Substitutions in a nanobody against a lamin tail domain-containing protein

The target is a lamin tail domain-containing protein from Paenibacillus.

Target sequence: MPDTGSPPAQVDGSIRIAGVVVQTEDGSSETVTLLNASDRAIDLTGWAIANKAKQKHKIHGIIEPGEFMTIPIAGPAFFRDKGDIITLFDRKGLKVAGASYTKNQVNPGWTILF

Starting nanobody binder, numbered sequentially along the chain: QVQLQESGGGLVQPGGSLRLSCAASGYTARNSWANWVRQAPGEGREWVSGIGSSGSVTYYADSVKGRFTIARDNVKNTLYLLMDSLKSDDTAVYYCARLGVDFDTRRAKGYWGQGTQVTVSS

Modelled complex:
């Protein structure tokens, strides 16, 4: 039996979801901030961010060990102001990380920190 | 402005222990992810340990598991790394790295301290 049920963080270290910006006031993009909590640089090409509605936004870039990287999310209102789930998928479609927020945490244009 | 200052480094014999501290000032995300990263002479950066905003979620590089403990004091806005069973391979400059909110843009930004030297020599 392949060990496909192991936690994502055990395989290659982990990328964590460190923050999100929801409901911008000035037309600027919503964003997701990632942390590379592993011991190697990770190429995010082919990875994706998803919301609760399972819409996906492909990402790219190389994130160095210990680096925080903020990624703009194309399109308005990708994340709901009433609460949402943020899921990070690798290029094979495997869930690497997840985070959620409630409407009480939303302050338009400000980063929600996880 | 966010400023990070590490302390607690020094010279220690193999098997020894040290406690590193990282004090943060300015508008920092005391509820944010925080990390220790190290860099030995002539080598690239190596992530060591990370801790989530509440302090209950911690993780470690394989090279330090069981020997190092990351902790945070959200009242003092201070991050710690307790290092036990130190080895010569642990010799490096240790940096704290934290996510803060840039006051002008209201967006997340990563901040790094200036580093503290740890030297483990027999």
């Amino acid at each position: 039996m392949p060990d496909t049920g192991s936690p994502p963080a055990q395989v290659d270290g982990s990328i964590r979801i460190a923050g999100v910006v929801v409901q911008t006031e000035d037309g600027s993009s919503e964003t997701v901030t990632l942390l590379n909590a592993s011991d190697r640089a990770i190429d995010l090409t082919g990875w994706a961010i998803a919301n609760k509605a399972k819409q996906k936004h492909k990402i790219h870039g190389i994130i160095e060990p210990g680096e925080f990287m903020t990624i703009p999310i194309a399109g308005p209102a990708f994340f709901r102001d009433k609460g949402d789930i943020i899921t990070l998928f690798d290029r094979k479609g495997l869930k690497v990380a997840g985070a959620s927020y409630t409407k009480n945490q939303v302050n338009p244009g400000w980063t929600i920190l996880f | 402005q966010v400023q990070l200052q590490e302390s607690g480094g020094g010279l220690v014999q193999p098997g020894g222990s040290l406690r590193l501290s990282c004090a943060a000032s300015g508008y920092t995300a005391r509820n944010s992810w925080a990390n220790w990263v190290r860099q030995a002479p002539g080598e690239g950066r190596e992530w060591v340990s990370g801790i989530g905003s509440s302090g209950s979620v911690t993780y470690y590089a394989d090279s330090v598991k069981g020997r190092f403990t990351i902790a945070r004091d959200n009242v003092k806005n201070t991050l710690y790394l307790l290092m036990d069973s130190l080895k010569s391979d642990d010799t490096a400059v240790y940096y704290c790295a934290r996510l803060g909110v840039d006051f002008d843009t209201r967006r997340a930004k990563g901040y790094w301290g200036q580093g503290t030297q740890v030297t483990v020599s027999s």

All structures and binding effects here are computed, and none has been measured in the laboratory.

What is the expected binding outcome of changing the starting binder's tryptophan 33 to isoleucine and serine 53 to lysine?

Prediction: Likely comparable, so the starting design remains the baseline. In CDR1, Ile33 keeps contact with target Arg16, Ala18 and Leu35 but loses Phe68, and its hydrogen bonding moves from Ile17 to Phe114. In CDR2, Lys53 bonds to the backbone of target Leu113 instead of Phe114. These exchanges may roughly cancel.

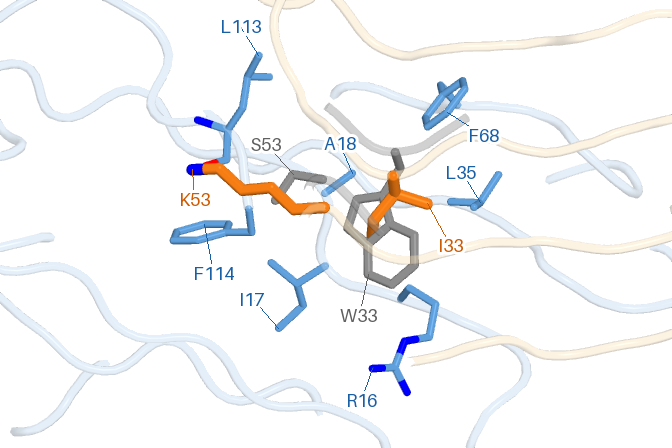
Tryptophan 33 to isoleucine and serine 53 to lysine, with old side chains gray, new ones orange and target residues, including Leu35 and Phe114, blue. Throughout, dashed lines are the polar contacts of just the one model drawn; the discussion ignores those that don't recur across predictions.

Does changing alanine 97 to phenylalanine and arginine 106 to valine help or hurt?

Prediction: It hurts modelled binding greatly. In the baseline's CDR3, Ala97 grazes target Phe68, while Arg106 lies against target Trp110 and hydrogen-bonds through its backbone to Thr111. The new design cannot be placed reliably on the target, leaving the cause unclear.

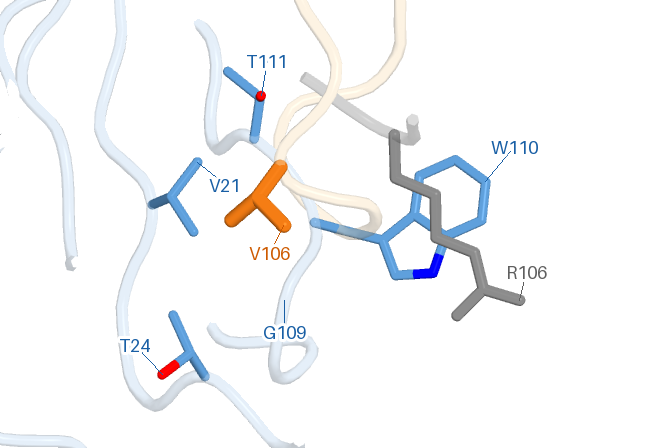
Arginine 106 to valine, overlaid on the baseline pose near target Trp110 and Thr111.

How does changing leucine 99 to isoleucine and valine 101 to phenylalanine affect affinity?

Prediction: Computed affinity decreases sharply, with no dependable bound structure. In the baseline's CDR3, Leu99 nestles among target Ala18, Thr33, Phe68 and Leu113, and Val101 meets Trp110 and Leu113. Both substitutions remain hydrophobic, which suggests a problem of shape.

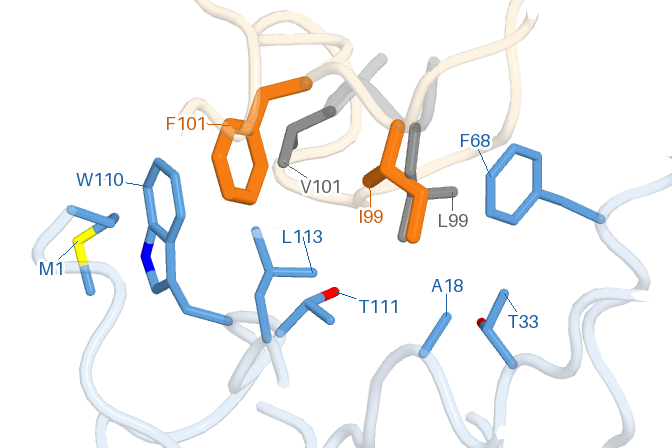
Leucine 99 to isoleucine and valine 101 to phenylalanine, with target Phe68, Trp110 and Leu113.

Is binding diminished by changing valine 101 to tyrosine and arginine 106 to leucine?

Prediction: No, expected binding is about the same, and the baseline stays. Binder Tyr101 retains target Trp110 and Leu113 and adds a hydrogen bond to the Thr111 backbone. This may offset the loss of the hydrogen bonds from binder positions 53 and 106 and of some Leu99 packing.

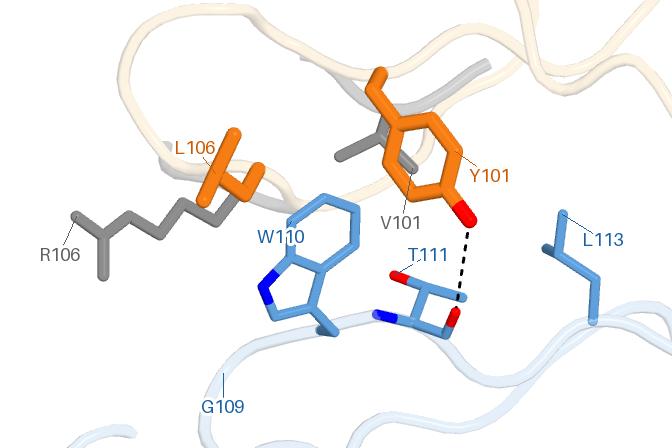
Valine 101 to tyrosine and arginine 106 to leucine, with target Trp110, Thr111 and Leu113.

Say leucine 99 goes to aspartate and arginine 106 to serine. Gain, loss or no real change in binding?

Prediction: A large computed loss, with no trustworthy pose. Burying a charge in the mostly nonpolar target patch around binder Leu99 is probably costly, although the serine may also contribute.

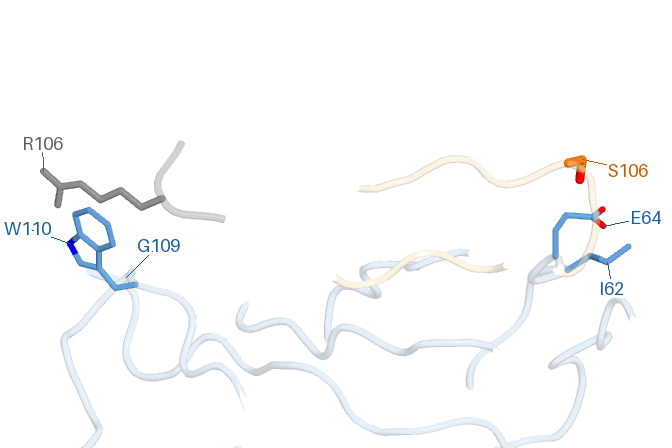
Arginine 106 to serine, overlaid on the baseline pose with target Gly109 and Trp110.

What binding outcome is expected from changing leucine 99 to tyrosine and arginine 106 to leucine?

Prediction: Likely much impaired, with an uncertain placement on the target. Binder Leu106 is tolerated alongside Tyr101, so suspicion falls on Tyr99, whose ring may be too large for the space beside target Ala18 and Phe68.

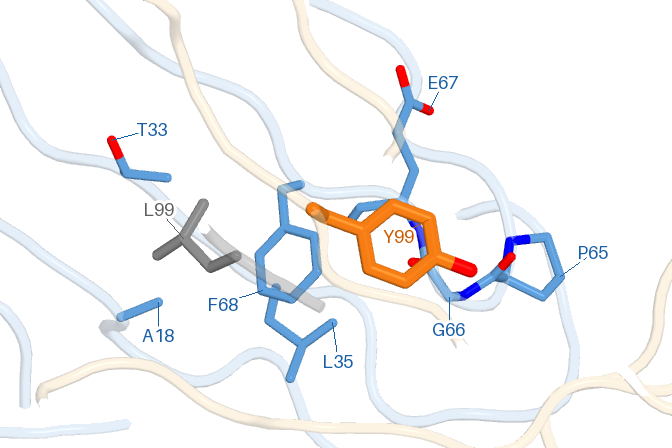
Leucine 99 to tyrosine, overlaid on the baseline pose near target Ala18, Leu35 and Phe68.

Does changing tryptophan 33 to methionine and arginine 106 to methionine help or hurt?

Prediction: Neither, so the baseline stands. Binder Met33 keeps only target Ala18 and Leu35, and Met106 gives up Trp110 and Thr111 for a glancing contact with Gly109. Binder Val101 and Ala108 also lose some packing. The contacts do not explain why this costs so little.

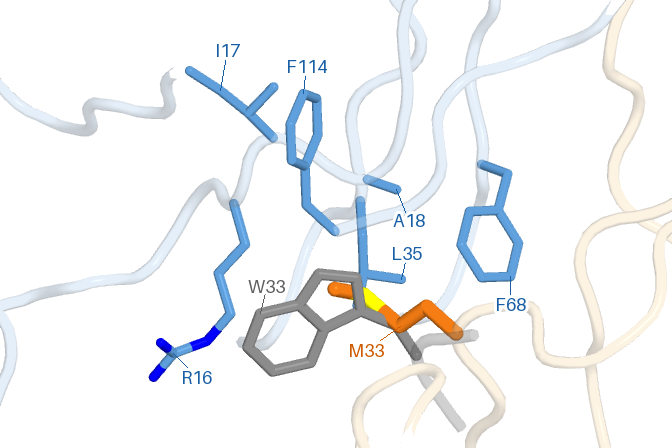
Tryptophan 33 to methionine, with target Arg16, Ala18, Leu35 and Phe68.

What does changing arginine 98 to serine and valine 101 to isoleucine do to affinity?

Prediction: There is no discernible effect on modelled affinity, and neither substitution is kept. CDR3 position 98 only brushes target Phe68 with either side chain. Binder Ile101 adds target Thr111 to valine's contacts, while binder Ser53 loses its hydrogen bond to Phe114.

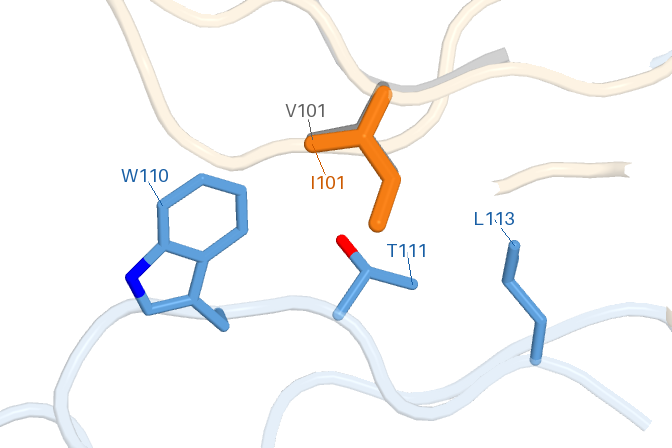
Valine 101 to isoleucine, with target Trp110, Thr111 and Leu113.

Is binding diminished by changing glycine 55 to glutamate and arginine 106 to glycine?

Prediction: No, predicted binding is enhanced, and this design becomes the baseline. Binder Gly106 gives up packing against target Trp110 but preserves the backbone hydrogen bonds to Thr111. Glycine's flexibility may let the loop make them with less strain. CDR2 position 55 has no lasting target contact before or after, though an indirect contribution remains possible.

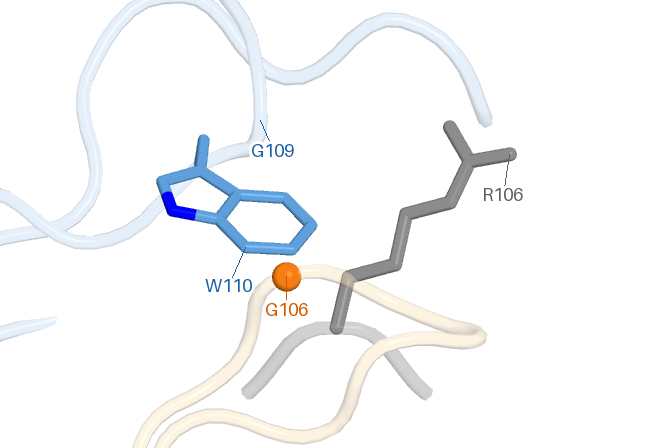
Arginine 106 to glycine, with target Gly109 and Trp110.

Say aspartate 102 goes to glutamate and phenylalanine 103 to leucine. Gain, loss or no real change?

Prediction: No real change in expected binding, so the baseline holds. Both CDR3 positions only skim target Trp110, before and after, and each substitution preserves the charged or hydrophobic character.

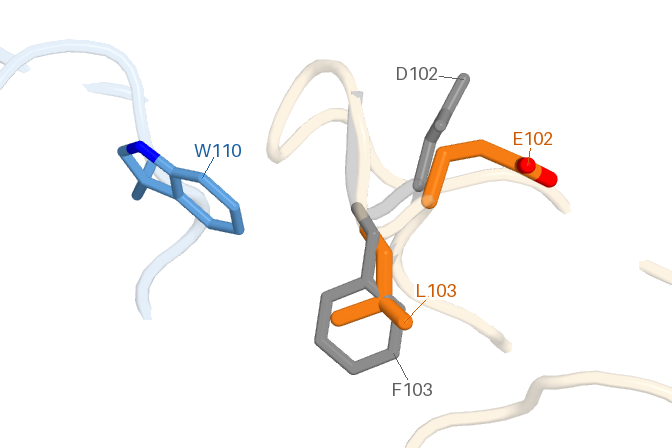
Aspartate 102 to glutamate and phenylalanine 103 to leucine, beside target Trp110.

What is the expected outcome of changing tyrosine 59 to glutamine and glycine 106 to leucine?

Prediction: Binding is likely to be severely impaired. In CDR2, Gln59 replaces packing against target Arg16 with a hydrogen bond. Binder Leu106 loses the backbone bonds to target Thr111, and binder Val101 parts from Trp110. A loosened CDR3 is a plausible cause, but the glutamine may share responsibility.

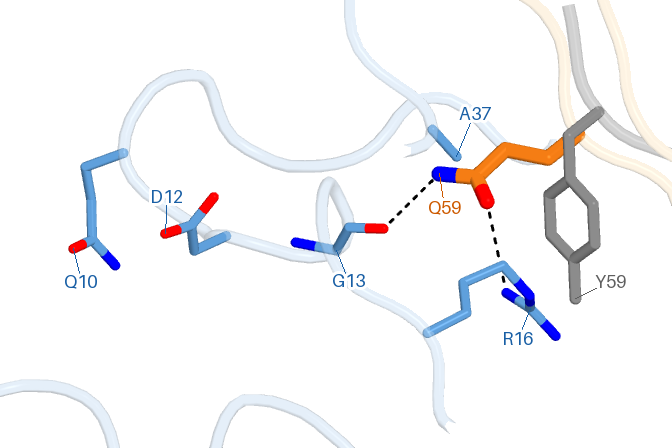
Tyrosine 59 to glutamine, with target Arg16 and Ala37.

Does changing phenylalanine 103 to lysine and glycine 110 to threonine help or hurt?

Prediction: It helps computed binding, and both CDR3 substitutions join the baseline. Like their predecessors, Lys103 scarcely reaches target Trp110 and Thr110 scarcely reaches target Phe68. Elsewhere, binder Asn35 trades contact with target Leu35 for a hydrogen bond to the Gly66 backbone, while binder Ala108 and Trp112 lose some packing. The benefit may therefore be indirect.

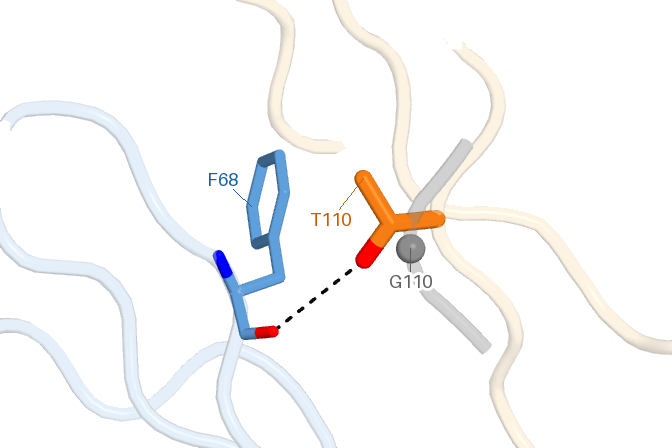
Glycine 110 to threonine, beside target Phe68.

How does affinity respond to changing leucine 99 to phenylalanine and alanine 108 to tyrosine?

Prediction: Modelled affinity falls steeply, and no reliable complex emerges. In the baseline's CDR3, Leu99 fills the patch by target Ala18 and Phe68, while Ala108 rests on Thr33 and bonds to Thr111. Aromatic rings may overcrowd these neighboring sites.

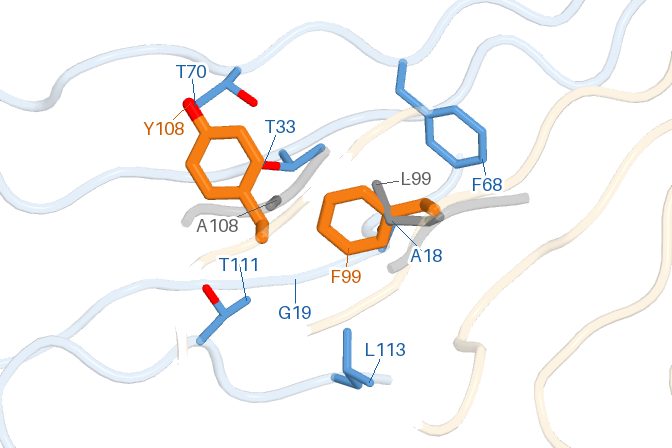
Leucine 99 to phenylalanine and alanine 108 to tyrosine, with target Thr33, Phe68 and Thr111.

Is binding diminished by changing aspartate 102 to lysine and threonine 110 to isoleucine?

Prediction: Yes, expected binding is greatly diminished. Binder Ile110 makes fuller contact with target Phe68, and Lys102 stays at the fringe of target Trp110, so the contacts do not account for the drop. The charge reversal might disturb the loop.

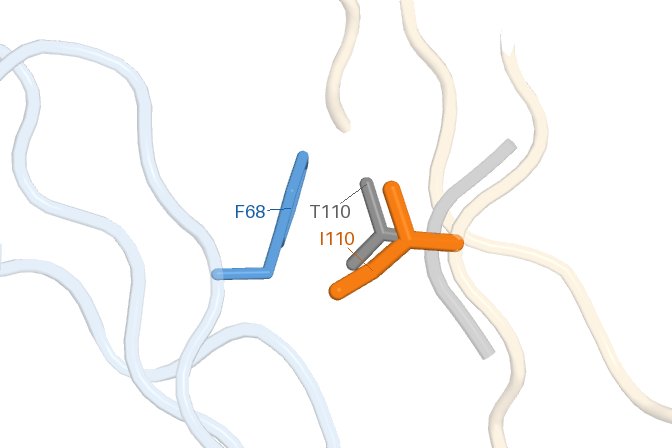
Threonine 110 to isoleucine, beside target Phe68.

Say serine 54 goes to asparagine and valine 101 to proline. Gain, loss or no real change?

Prediction: A large gain in computed binding, making this the baseline. Binder Pro101 keeps target Trp110 but releases Thr111 and Leu113, and CDR2 position 54 still makes no stable contact. Binder Tyr59 gains target Ser14 and framework Ala61 gains target Asp39, while binder Trp33 leaves Phe68. Proline restricts the backbone and may hold CDR3 in a favorable shape, though its effect is not separated from the asparagine's.

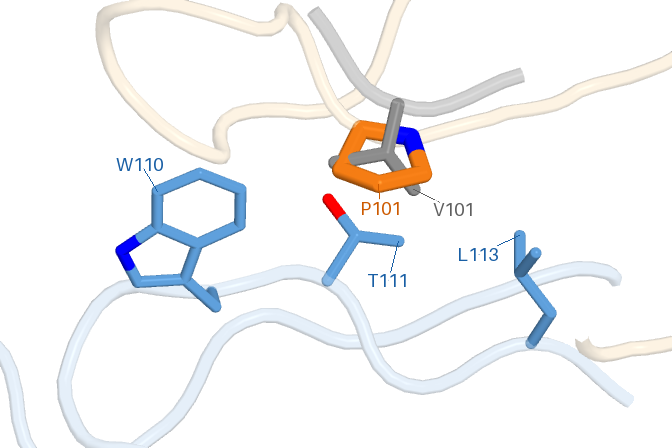
Valine 101 to proline, with target Trp110, Thr111 and Leu113.

What binding outcome is expected from changing alanine 29 to serine and tyrosine 59 to aspartate?

Prediction: Likely impaired relative to the baseline. In CDR1, Ser29 keeps alanine's contact with target Leu113. Binder Asp59 forms a salt bridge with target Arg16 but loses the ring's packing against Ser14 and Ala37. The charge pair may not repay that loss.

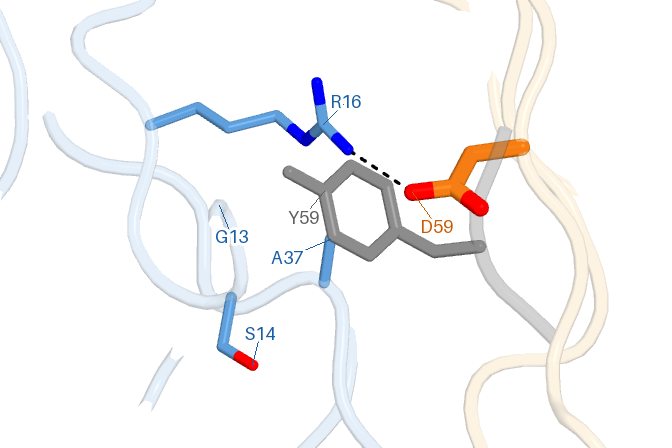
Tyrosine 59 to aspartate, with target Ser14, Arg16 and Ala37.

Does changing lysine 103 to tyrosine and alanine 108 to asparagine help or hurt?

Prediction: It hurts predicted binding badly. Binder Tyr103 loses the slight contact with target Trp110, while Asn108 hydrogen-bonds to target Thr70 as well as Thr111. The binder shifts, gaining some contacts but separating its Ala29 from target Leu113 and breaking its Trp33 backbone bond to Phe114. The larger residue at 108 may force this rearrangement.

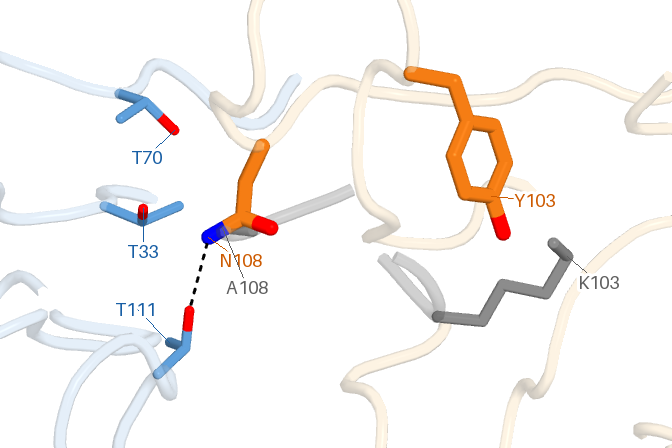
Lysine 103 to tyrosine and alanine 108 to asparagine, with target Thr33, Thr70 and Thr111.

What is the effect on affinity of changing tryptophan 33 to tyrosine and serine 53 to valine?

Prediction: Computed affinity decreases. Binder Tyr33 gains packing against target Phe68 and Phe114 but loses Arg16 and the backbone bond to Phe114. Binder Val53 reaches target Leu113, which the baseline's serine does not, while binder Ala29 loses it. Framework contacts also rearrange, and the new packing apparently fails to compensate.

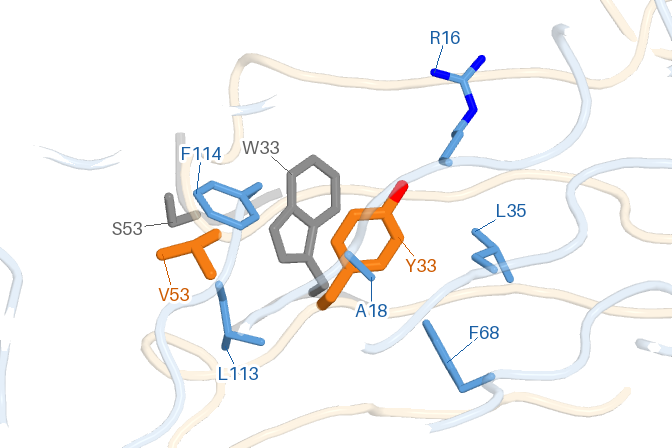
Tryptophan 33 to tyrosine and serine 53 to valine, with the baseline overlaid on the new pose near target Phe68, Leu113 and Phe114.

Is binding diminished by changing tyrosine 59 to phenylalanine and threonine 110 to valine?

Prediction: No, modelled binding is about equal, and the baseline is retained. Binder Phe59 keeps target Ser14 and Ala37 and adds Gly13 and Arg16, while Val110 rests against target Phe68 as threonine does. Neither hydroxyl group seems essential.

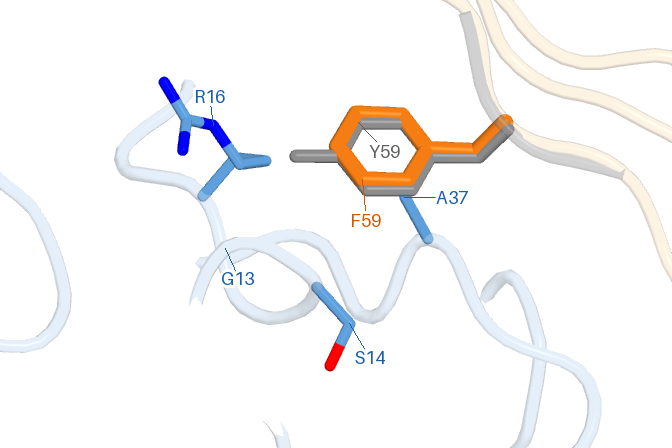
Tyrosine 59 to phenylalanine, with target Gly13, Ser14, Arg16 and Ala37.

The best design carries Asn54, Glu55, Pro101, Lys103, Gly106 and Thr110. Its interface is modelled with confidence, and it is predicted to bind far better than the starting nanobody.

Final sequence: QVQLQESGGGLVQPGGSLRLSCAASGYTARNSWANWVRQAPGEGREWVSGIGSNESVTYYADSVKGRFTIARDNVKNTLYLLMDSLKSDDTAVYYCARLGPDKDTGRAKTYWGQGTQVTVSS

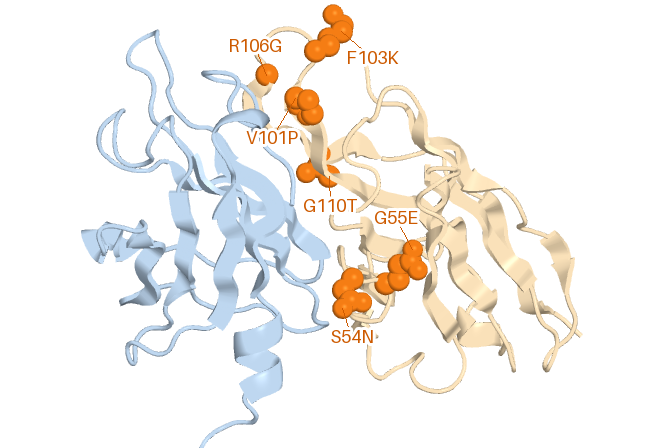
The final complex, with the target pale blue, the binder pale orange and the substituted side chains as orange spheres.

Against this target, the predictions favor a closely fitted CDR3. Binder Leu99 covers target Ala18, Thr33, Phe68 and Leu113, and Pro101 meets target Trp110. The binder's small Gly106 and Ala108 offer backbone hydrogen bonds to target Thr111, while its Arg107 bonds to target Ser28 and Ser29. Outside that loop, the predictions favor tryptophan or another hydrophobic residue such as isoleucine or methionine at binder position 33, over target Ala18 and Leu35, and an aromatic ring at 59, beside target Ser14 and Ala37. Framework Trp47 adds broad packing around target Ala37 and Pro65.

The predictions argue against replacing binder Leu99, enlarging Ala108, exchanging the ring at 59 for a smaller polar group, or pairing Lys102 with Ile110 or Tyr33 with Val53. Because the substitutions come in pairs, each preference at a single position remains an inference.